The target is a cupin type-2 domain-containing protein from Polynucleobacter: MIIKSTPFSLALWVLYSSCSLAQAEPQSQEMINDTTPPGTVVKASEALLLHQTHPSGNDIVIMKTIRPSGTRTPIHQHPSSGSTCVISGEMTLYLEGAAPQRAPAGACYAMPAGKKMAGVNSGQQEAVMIDIFITPKGGELWTVVESQHQKLQNQLTPPMLPMLPIAPVPPSHQ

We start from this 66-residue minibinder: MDRAELLERVRRLFRNAGIPVYERDDGSFVLVFRSKNFQPFDEDGNPVDAIFVPLTEDQLRKILDP

This is the structural model for those sequences.
């Protein structure tokens, strides 16, 4: 070890500090608001109900999801905003920068783009929900950021279905 | 489910998601995705306030079916 406190000694200090910061980053990726969402990570049953390309180049995606009681999604992000609407059972959204948002049957919650989140079924029965997104054409619906669950990132590519011709809505109804 | 019940459930579901629903004269529906809740854009990739997405009655029934 060189004790002659050169600019290299300062570089050694910086490297040590960088290592400490790197260790904190992986742990923060596994939490939302300094807490781990409750429930066991399980791949839910998912069905694509609608996947159409709008002439504007947006993809419209509607999925039905069925989630067992006591399970959750991995911590993930959506590149585009969306909404989840609960048909039966209940869901709770854990969202970066917000308190947990409970949605009983008949309620919806928003899924802002770029925020860490996890959907949790803390109820006593399976939850059935509709997930609704607009994405850029060919975009990913989600990015799994919880390191130990990265294998859930890959799903079957949903088939593209032709959209009905877009007829202008009368301007007075906007 | 009959058409009146379908309309009631469709409007309630999509209104709760922030998506207005209009019925067209041909019996199809139009969903309105607005920038407040979603990020629509035009064919040139510029942000826009809304896009209009037509759906058939059959497509809406598939969304609501268990």

The site lies mostly on the target's strands, where I60, I62, I130, I132 and I134 form a hydrophobic surface. The binder covers it with F14, I19, F33, F38, V53 and I63. Its first helix also rests against target C85, G106 and C108, while its backbone makes hydrogen bonds to target H54, S56, N58 and K64.

All structures and binding changes here are computed predictions, with no measurement to confirm them. We compare each trial with the best design so far, which we call the template. Mutations always refer to the binder.

## Trial 1: F14D

With F14D, predicted affinity decreases sharply. In the template, this first-helix phenylalanine lies against target I62 and I132. With aspartate, the binder cannot be placed reliably, so we have no new contacts to read. The likely problem is the cost of burying a charge among hydrophobic side chains.

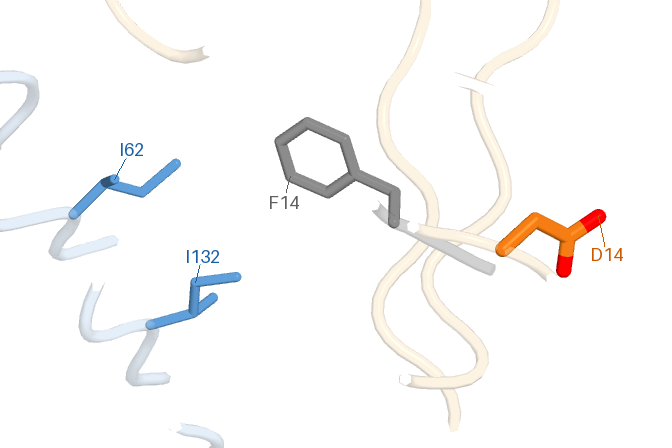
F14D laid onto the earlier pose, with the old side chain gray, the new one orange, and target I62 and I132 blue. Each close-up shows one of several predicted models, with close polar atoms joined by dashes; some don't hold up in repeat predictions, and the text doesn't count them.

## Trial 2: F41E/F52P

F41E/F52P is predicted to impair binding. Binder loop residue 41 loses its backbone hydrogen bonds to target S56 and N58, and third-strand residue 52 loses its bond to target H54. The pose shifts, and binder F33 leaves target I60. Proline has no backbone NH and may distort the strand, but we cannot separate the two mutations.

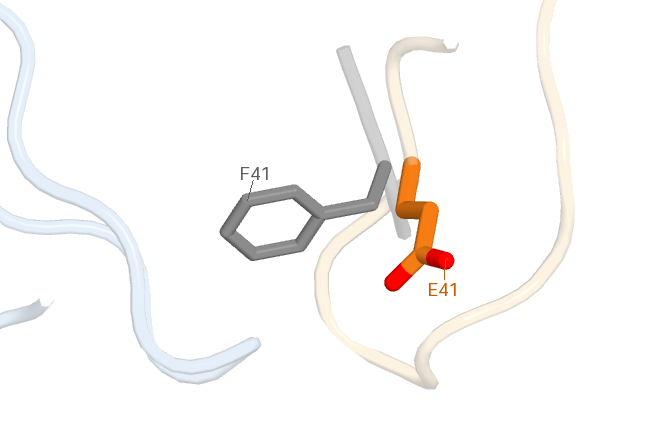
F41E, with the old binder laid onto the new pose and no target residue near enough to draw.

## Trial 3: P54V

P54V leaves predicted affinity about the same. The proline in the binder's third strand touches target I166, whereas valine only grazes target Q52. The proline's contact seems dispensable.

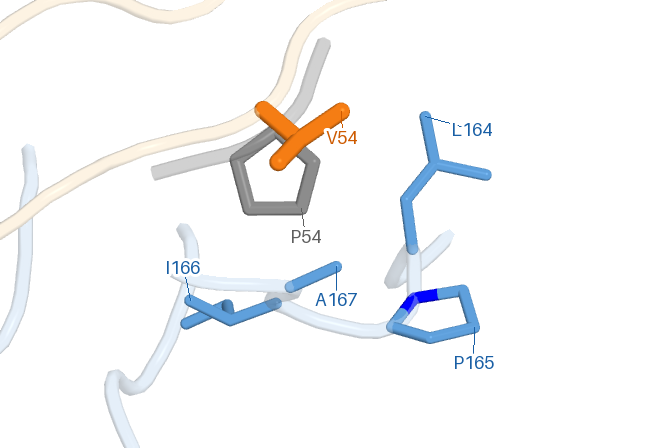
P54V beside target L164, P165, I166 and A167.

## Trial 4: F14L

With F14L, the modelled interaction gets stronger. The ring's packing against target I62 and I132 gives way to light contact with C85, I130 and I132, and binder L13 settles against target G106. Unlike aspartate, leucine keeps this position hydrophobic, and its smaller size may let the helix sit better. F14L joins the template.

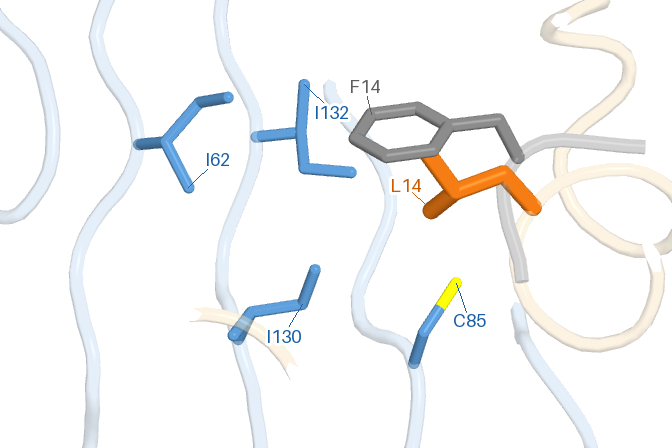
F14L among target I62, C85, I130 and I132.

## Trial 5: F33V

F33V decreases predicted affinity. From the binder's second strand, phenylalanine spans target I60, I132 and I134, but valine reaches only I134. Binder F41 also loses its hydrogen bond to target N58. Being hydrophobic is apparently not enough here; the side chain also needs reach.

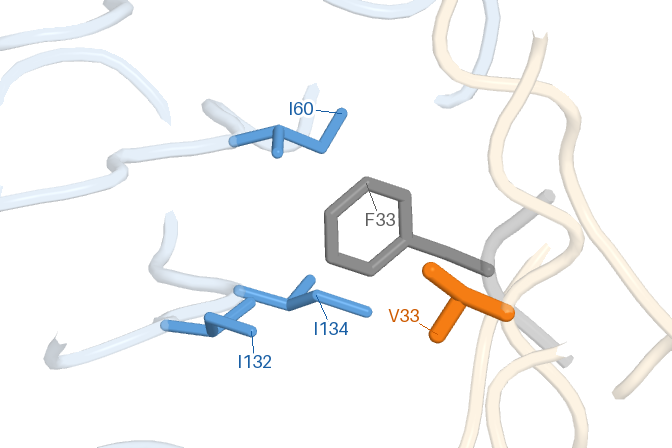
F33V facing target I60, I132 and I134.

## Trial 6: N16L

N16L makes the modelled interaction much weaker. The first-helix asparagine hydrogen-bonds to the backbone of target G106 and rests on C108. Leucine keeps the C108 contact, but its side chain cannot make that bond. The pose shifts and binder L13 leaves target G106, suggesting that the asparagine holds the helix in position.

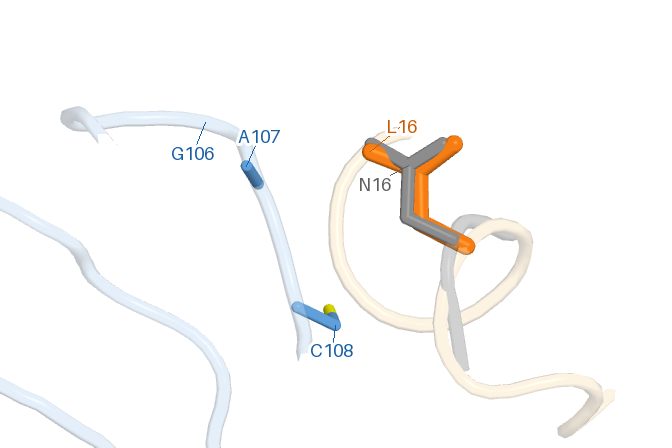
N16L next to target G106, A107 and C108.

## Trial 7: L55I

L55I is predicted to improve binding, and we carry it forward. The third-strand leucine touches target L50, while isoleucine has no consistent target contact in this comparison. Binder Q59, however, gains a hydrogen bond to the backbone of target L49. Beta-branched residues suit strands, so the benefit may be indirect.

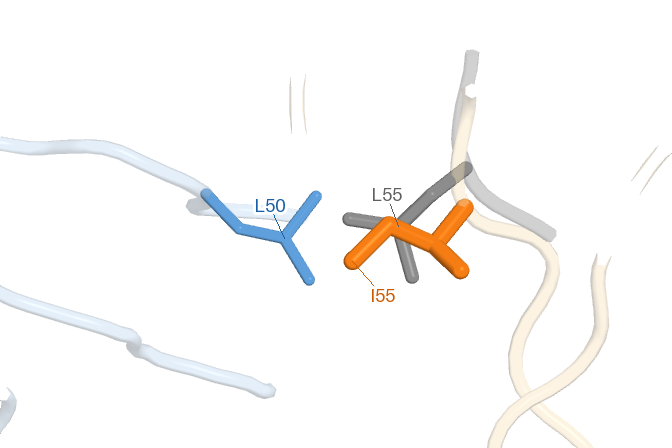
L55I near target L50.

## Trial 8: A17Y

With A17Y, predicted affinity decreases greatly. The first-helix alanine touches target C108, and tyrosine extends that contact to S83, Y109 and A110. Meanwhile, binder L13, I19 and I51 lose their respective contacts with target G106, I132 and H54. The bulky ring probably makes its new contacts at the expense of the wider fit.

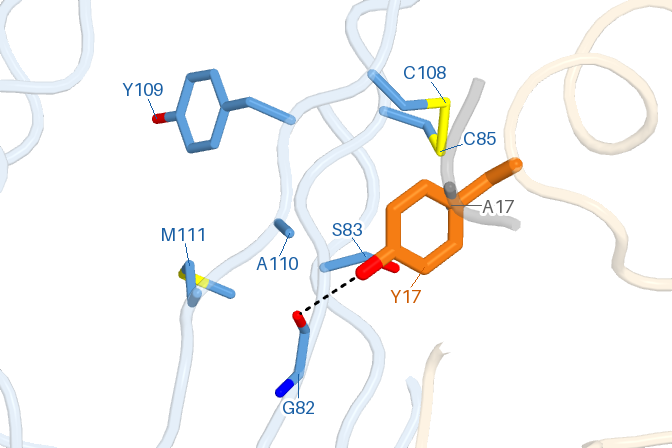
A17Y with nearby target residues, including S83, C108, Y109 and A110.

## Trial 9: F41Y

F41Y has little effect on predicted binding. The loop keeps its backbone hydrogen bonds to target S56 and N58, although the ring no longer lies against G57, N58 and P136. Binder E43 adds a backbone bond with target S56. The backbone may matter more here than the ring, and the template keeps F41.

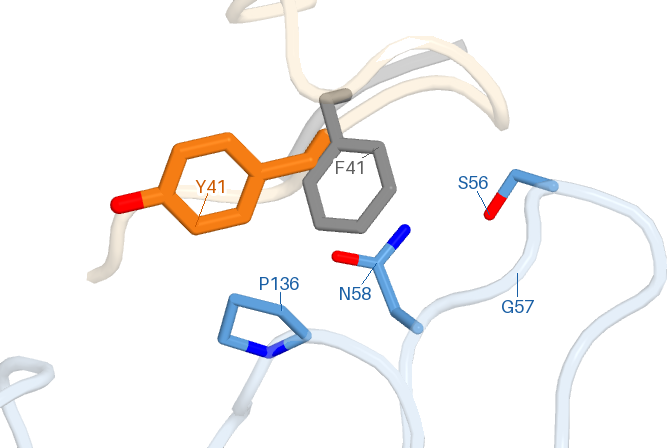
F41Y alongside target S56, G57, N58 and P136.

## Trial 10: N37D/P40I

N37D/P40I increases predicted affinity, and both loop mutations enter the template. Proline 40 only brushes target N58, whereas isoleucine reaches the hydrophobic target I134. Residue 37 gives up its backbone hydrogen bond to target S81, and binder F38 makes one instead.

Other contacts rearrange too: binder D42 meets target S56, while binder I19 and F38 leave target I132. The new packing at position 40 is a plausible explanation, but neither mutation is tested alone.

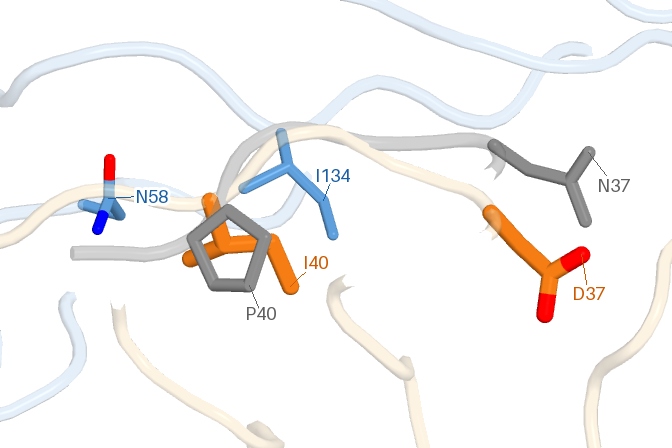
N37D/P40I with target N58 and I134.

## Trial 11: N16L/F33V

N16L/F33V is predicted to impair binding severely. Residue 16 again loses its hydrogen bond to target G106, and residue 33 again loses target I60 and I132. New backbone bonds from binder Q39 and F52 evidently do not compensate. This agrees with what each mutation does alone on an earlier template.

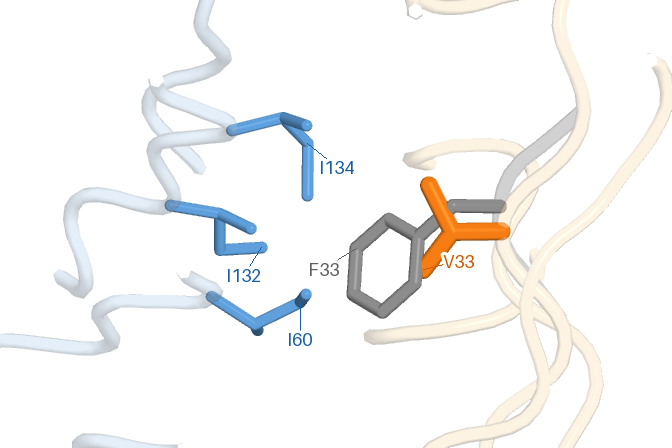
The F33V mutation with target I60, I132 and I134.

## Trial 12: P54T/K62E

With P54T/K62E, the modelled interaction is about as strong as before, so the template stands. Residue 54 keeps the backbone hydrogen bond it now makes to target Q52. Residue 62, in the second helix, keeps its backbone bond to target K64 but loses contact with L49. These preserved bonds may explain the tolerance.

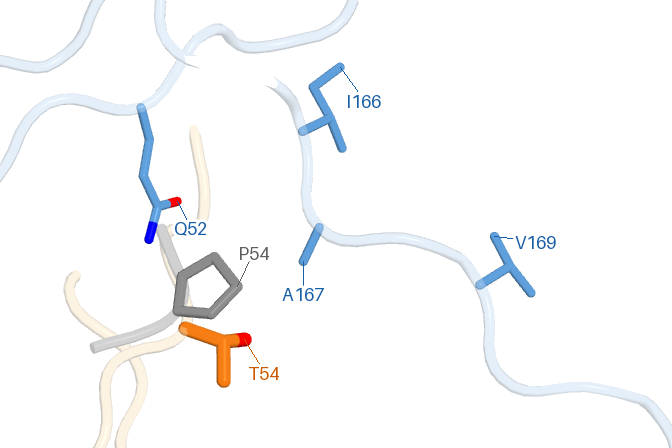
P54T near target Q52, I166, A167 and V169.

## Trial 13: S28T/K62E

S28T/K62E leaves predicted affinity essentially unchanged and is not retained. Neither serine nor threonine at second-strand position 28 makes a lasting target contact. Glutamate 62, like lysine, touches target L49 and bonds through its backbone to target K64. Reversing this charge seems to matter little.

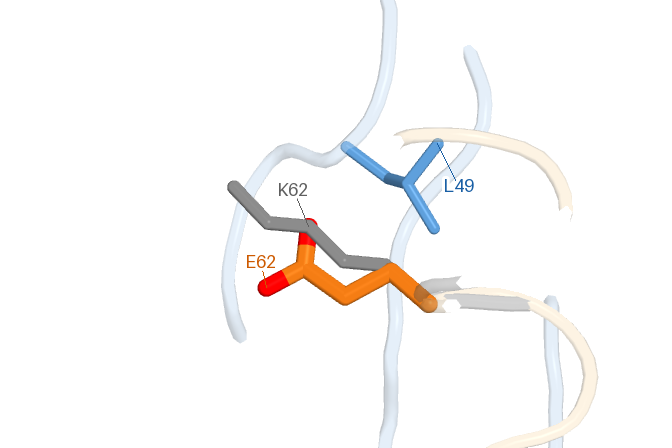
K62E beside target L49.

## Trial 14: D65S

For D65S, predicted binding holds roughly level. Serine keeps this terminal loop's backbone hydrogen bond to target K64 and adds a side-chain bond. Binder I19 regains target I132, while binder D42 leaves target S56. The added bond may simply replace one with water, and D65 stays.

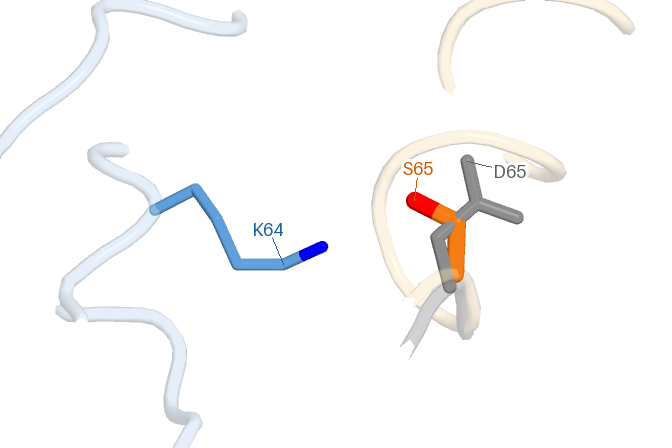
D65S next to target K64.

## Trial 15: A17P/Q39I

With A17P/Q39I, the modelled interaction gets far weaker. Proline 17 adds target S83 and C85 to alanine's C108 contact, while loop residue 39 only skims target S81 in either form. Binder F38 loses its hydrogen bond to target S81 and its contact with S83. Proline may disturb the helix or crowd that loop, though Q39I could also contribute.

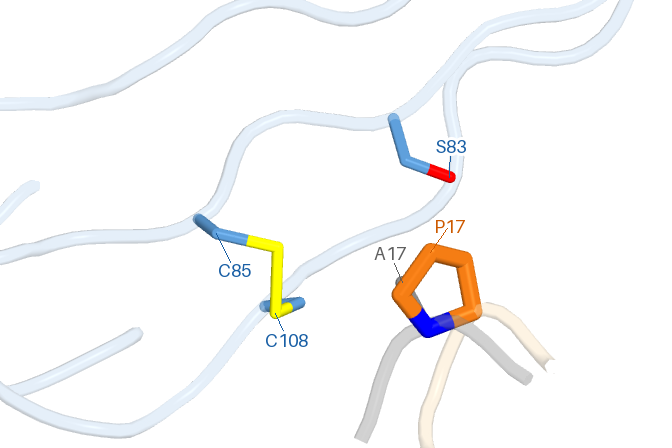
A17P with target S83, C85 and C108.

## Trial 16: F41M

F41M makes no appreciable difference to predicted affinity, and the template is unchanged. Methionine preserves the backbone hydrogen bond to target N58. As with tyrosine, the exact side chain seems secondary while that bond survives.

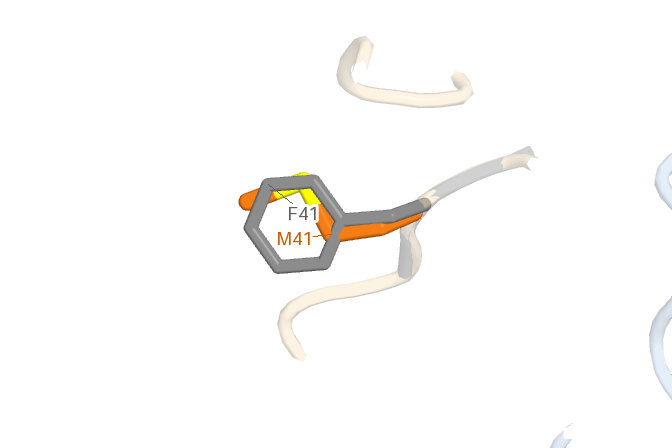
F41M, with no target residue within drawing range.

## Trial 17: P54T

P54T alone is predicted to be roughly neutral for binding, so we keep proline. The backbone bond to target Q52 persists, and binder F38 regains target I132. Binder V53 leaves target L50, and binder Q59 loses its bond to target L49. That loss is tolerated, which cautions us against explaining L55I by the Q59 bond alone.

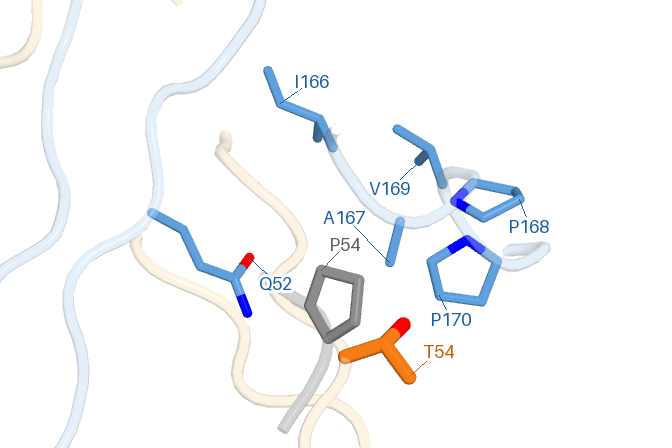
P54T with target Q52 and I166 through P170.

## The design and its interface

The best design carries F14L/N37D/P40I/L55I, and its predicted binding is far stronger than at the start: MDRAELLERVRRLLRNAGIPVYERDDGSFVLVFRSKDFQIFDEDGNPVDAIFVPITEDQLRKILDP

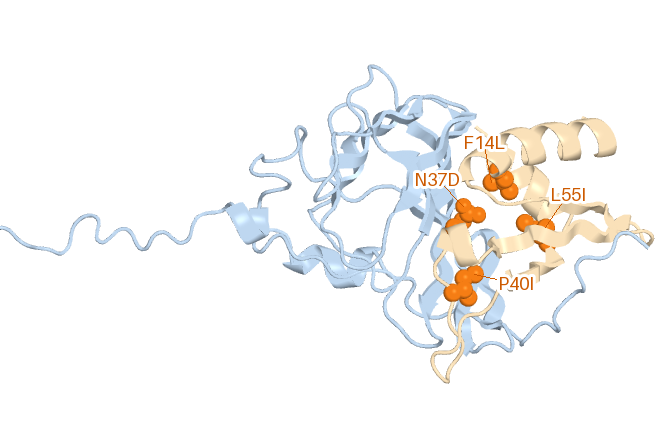
The final complex, with the target pale blue, the binder pale orange and the changed side chains as orange spheres.

So what does this target want from a binder? The predictions favor hydrophobic cover for its isoleucine-rich strands. Binder F33 supplies a large ring across target I60, I132 and I134, supported by binder F38, I51, V53 and I63. Binder I40 adds to that cover, although its benefit is predicted only together with D37. Isoleucine is also favored at position 55 and does touch target L50 in the final model, but the contacts do not clearly explain its advantage.

On the binder's first helix, the predictions favor leucine at 14, asparagine at 16 to bond with the backbone of target G106, and a small alanine at 17 against target C108. Binder positions 41, 54, 62 and 65 make backbone hydrogen bonds and accept the tested substitutions that preserve them.

The predictions argue against a buried charge at 14, losing the polar side chain at 16, bulk at 17 and a short side chain at 33. Prolines at 17 and 52 are also suspect, though each is tested only alongside another mutation.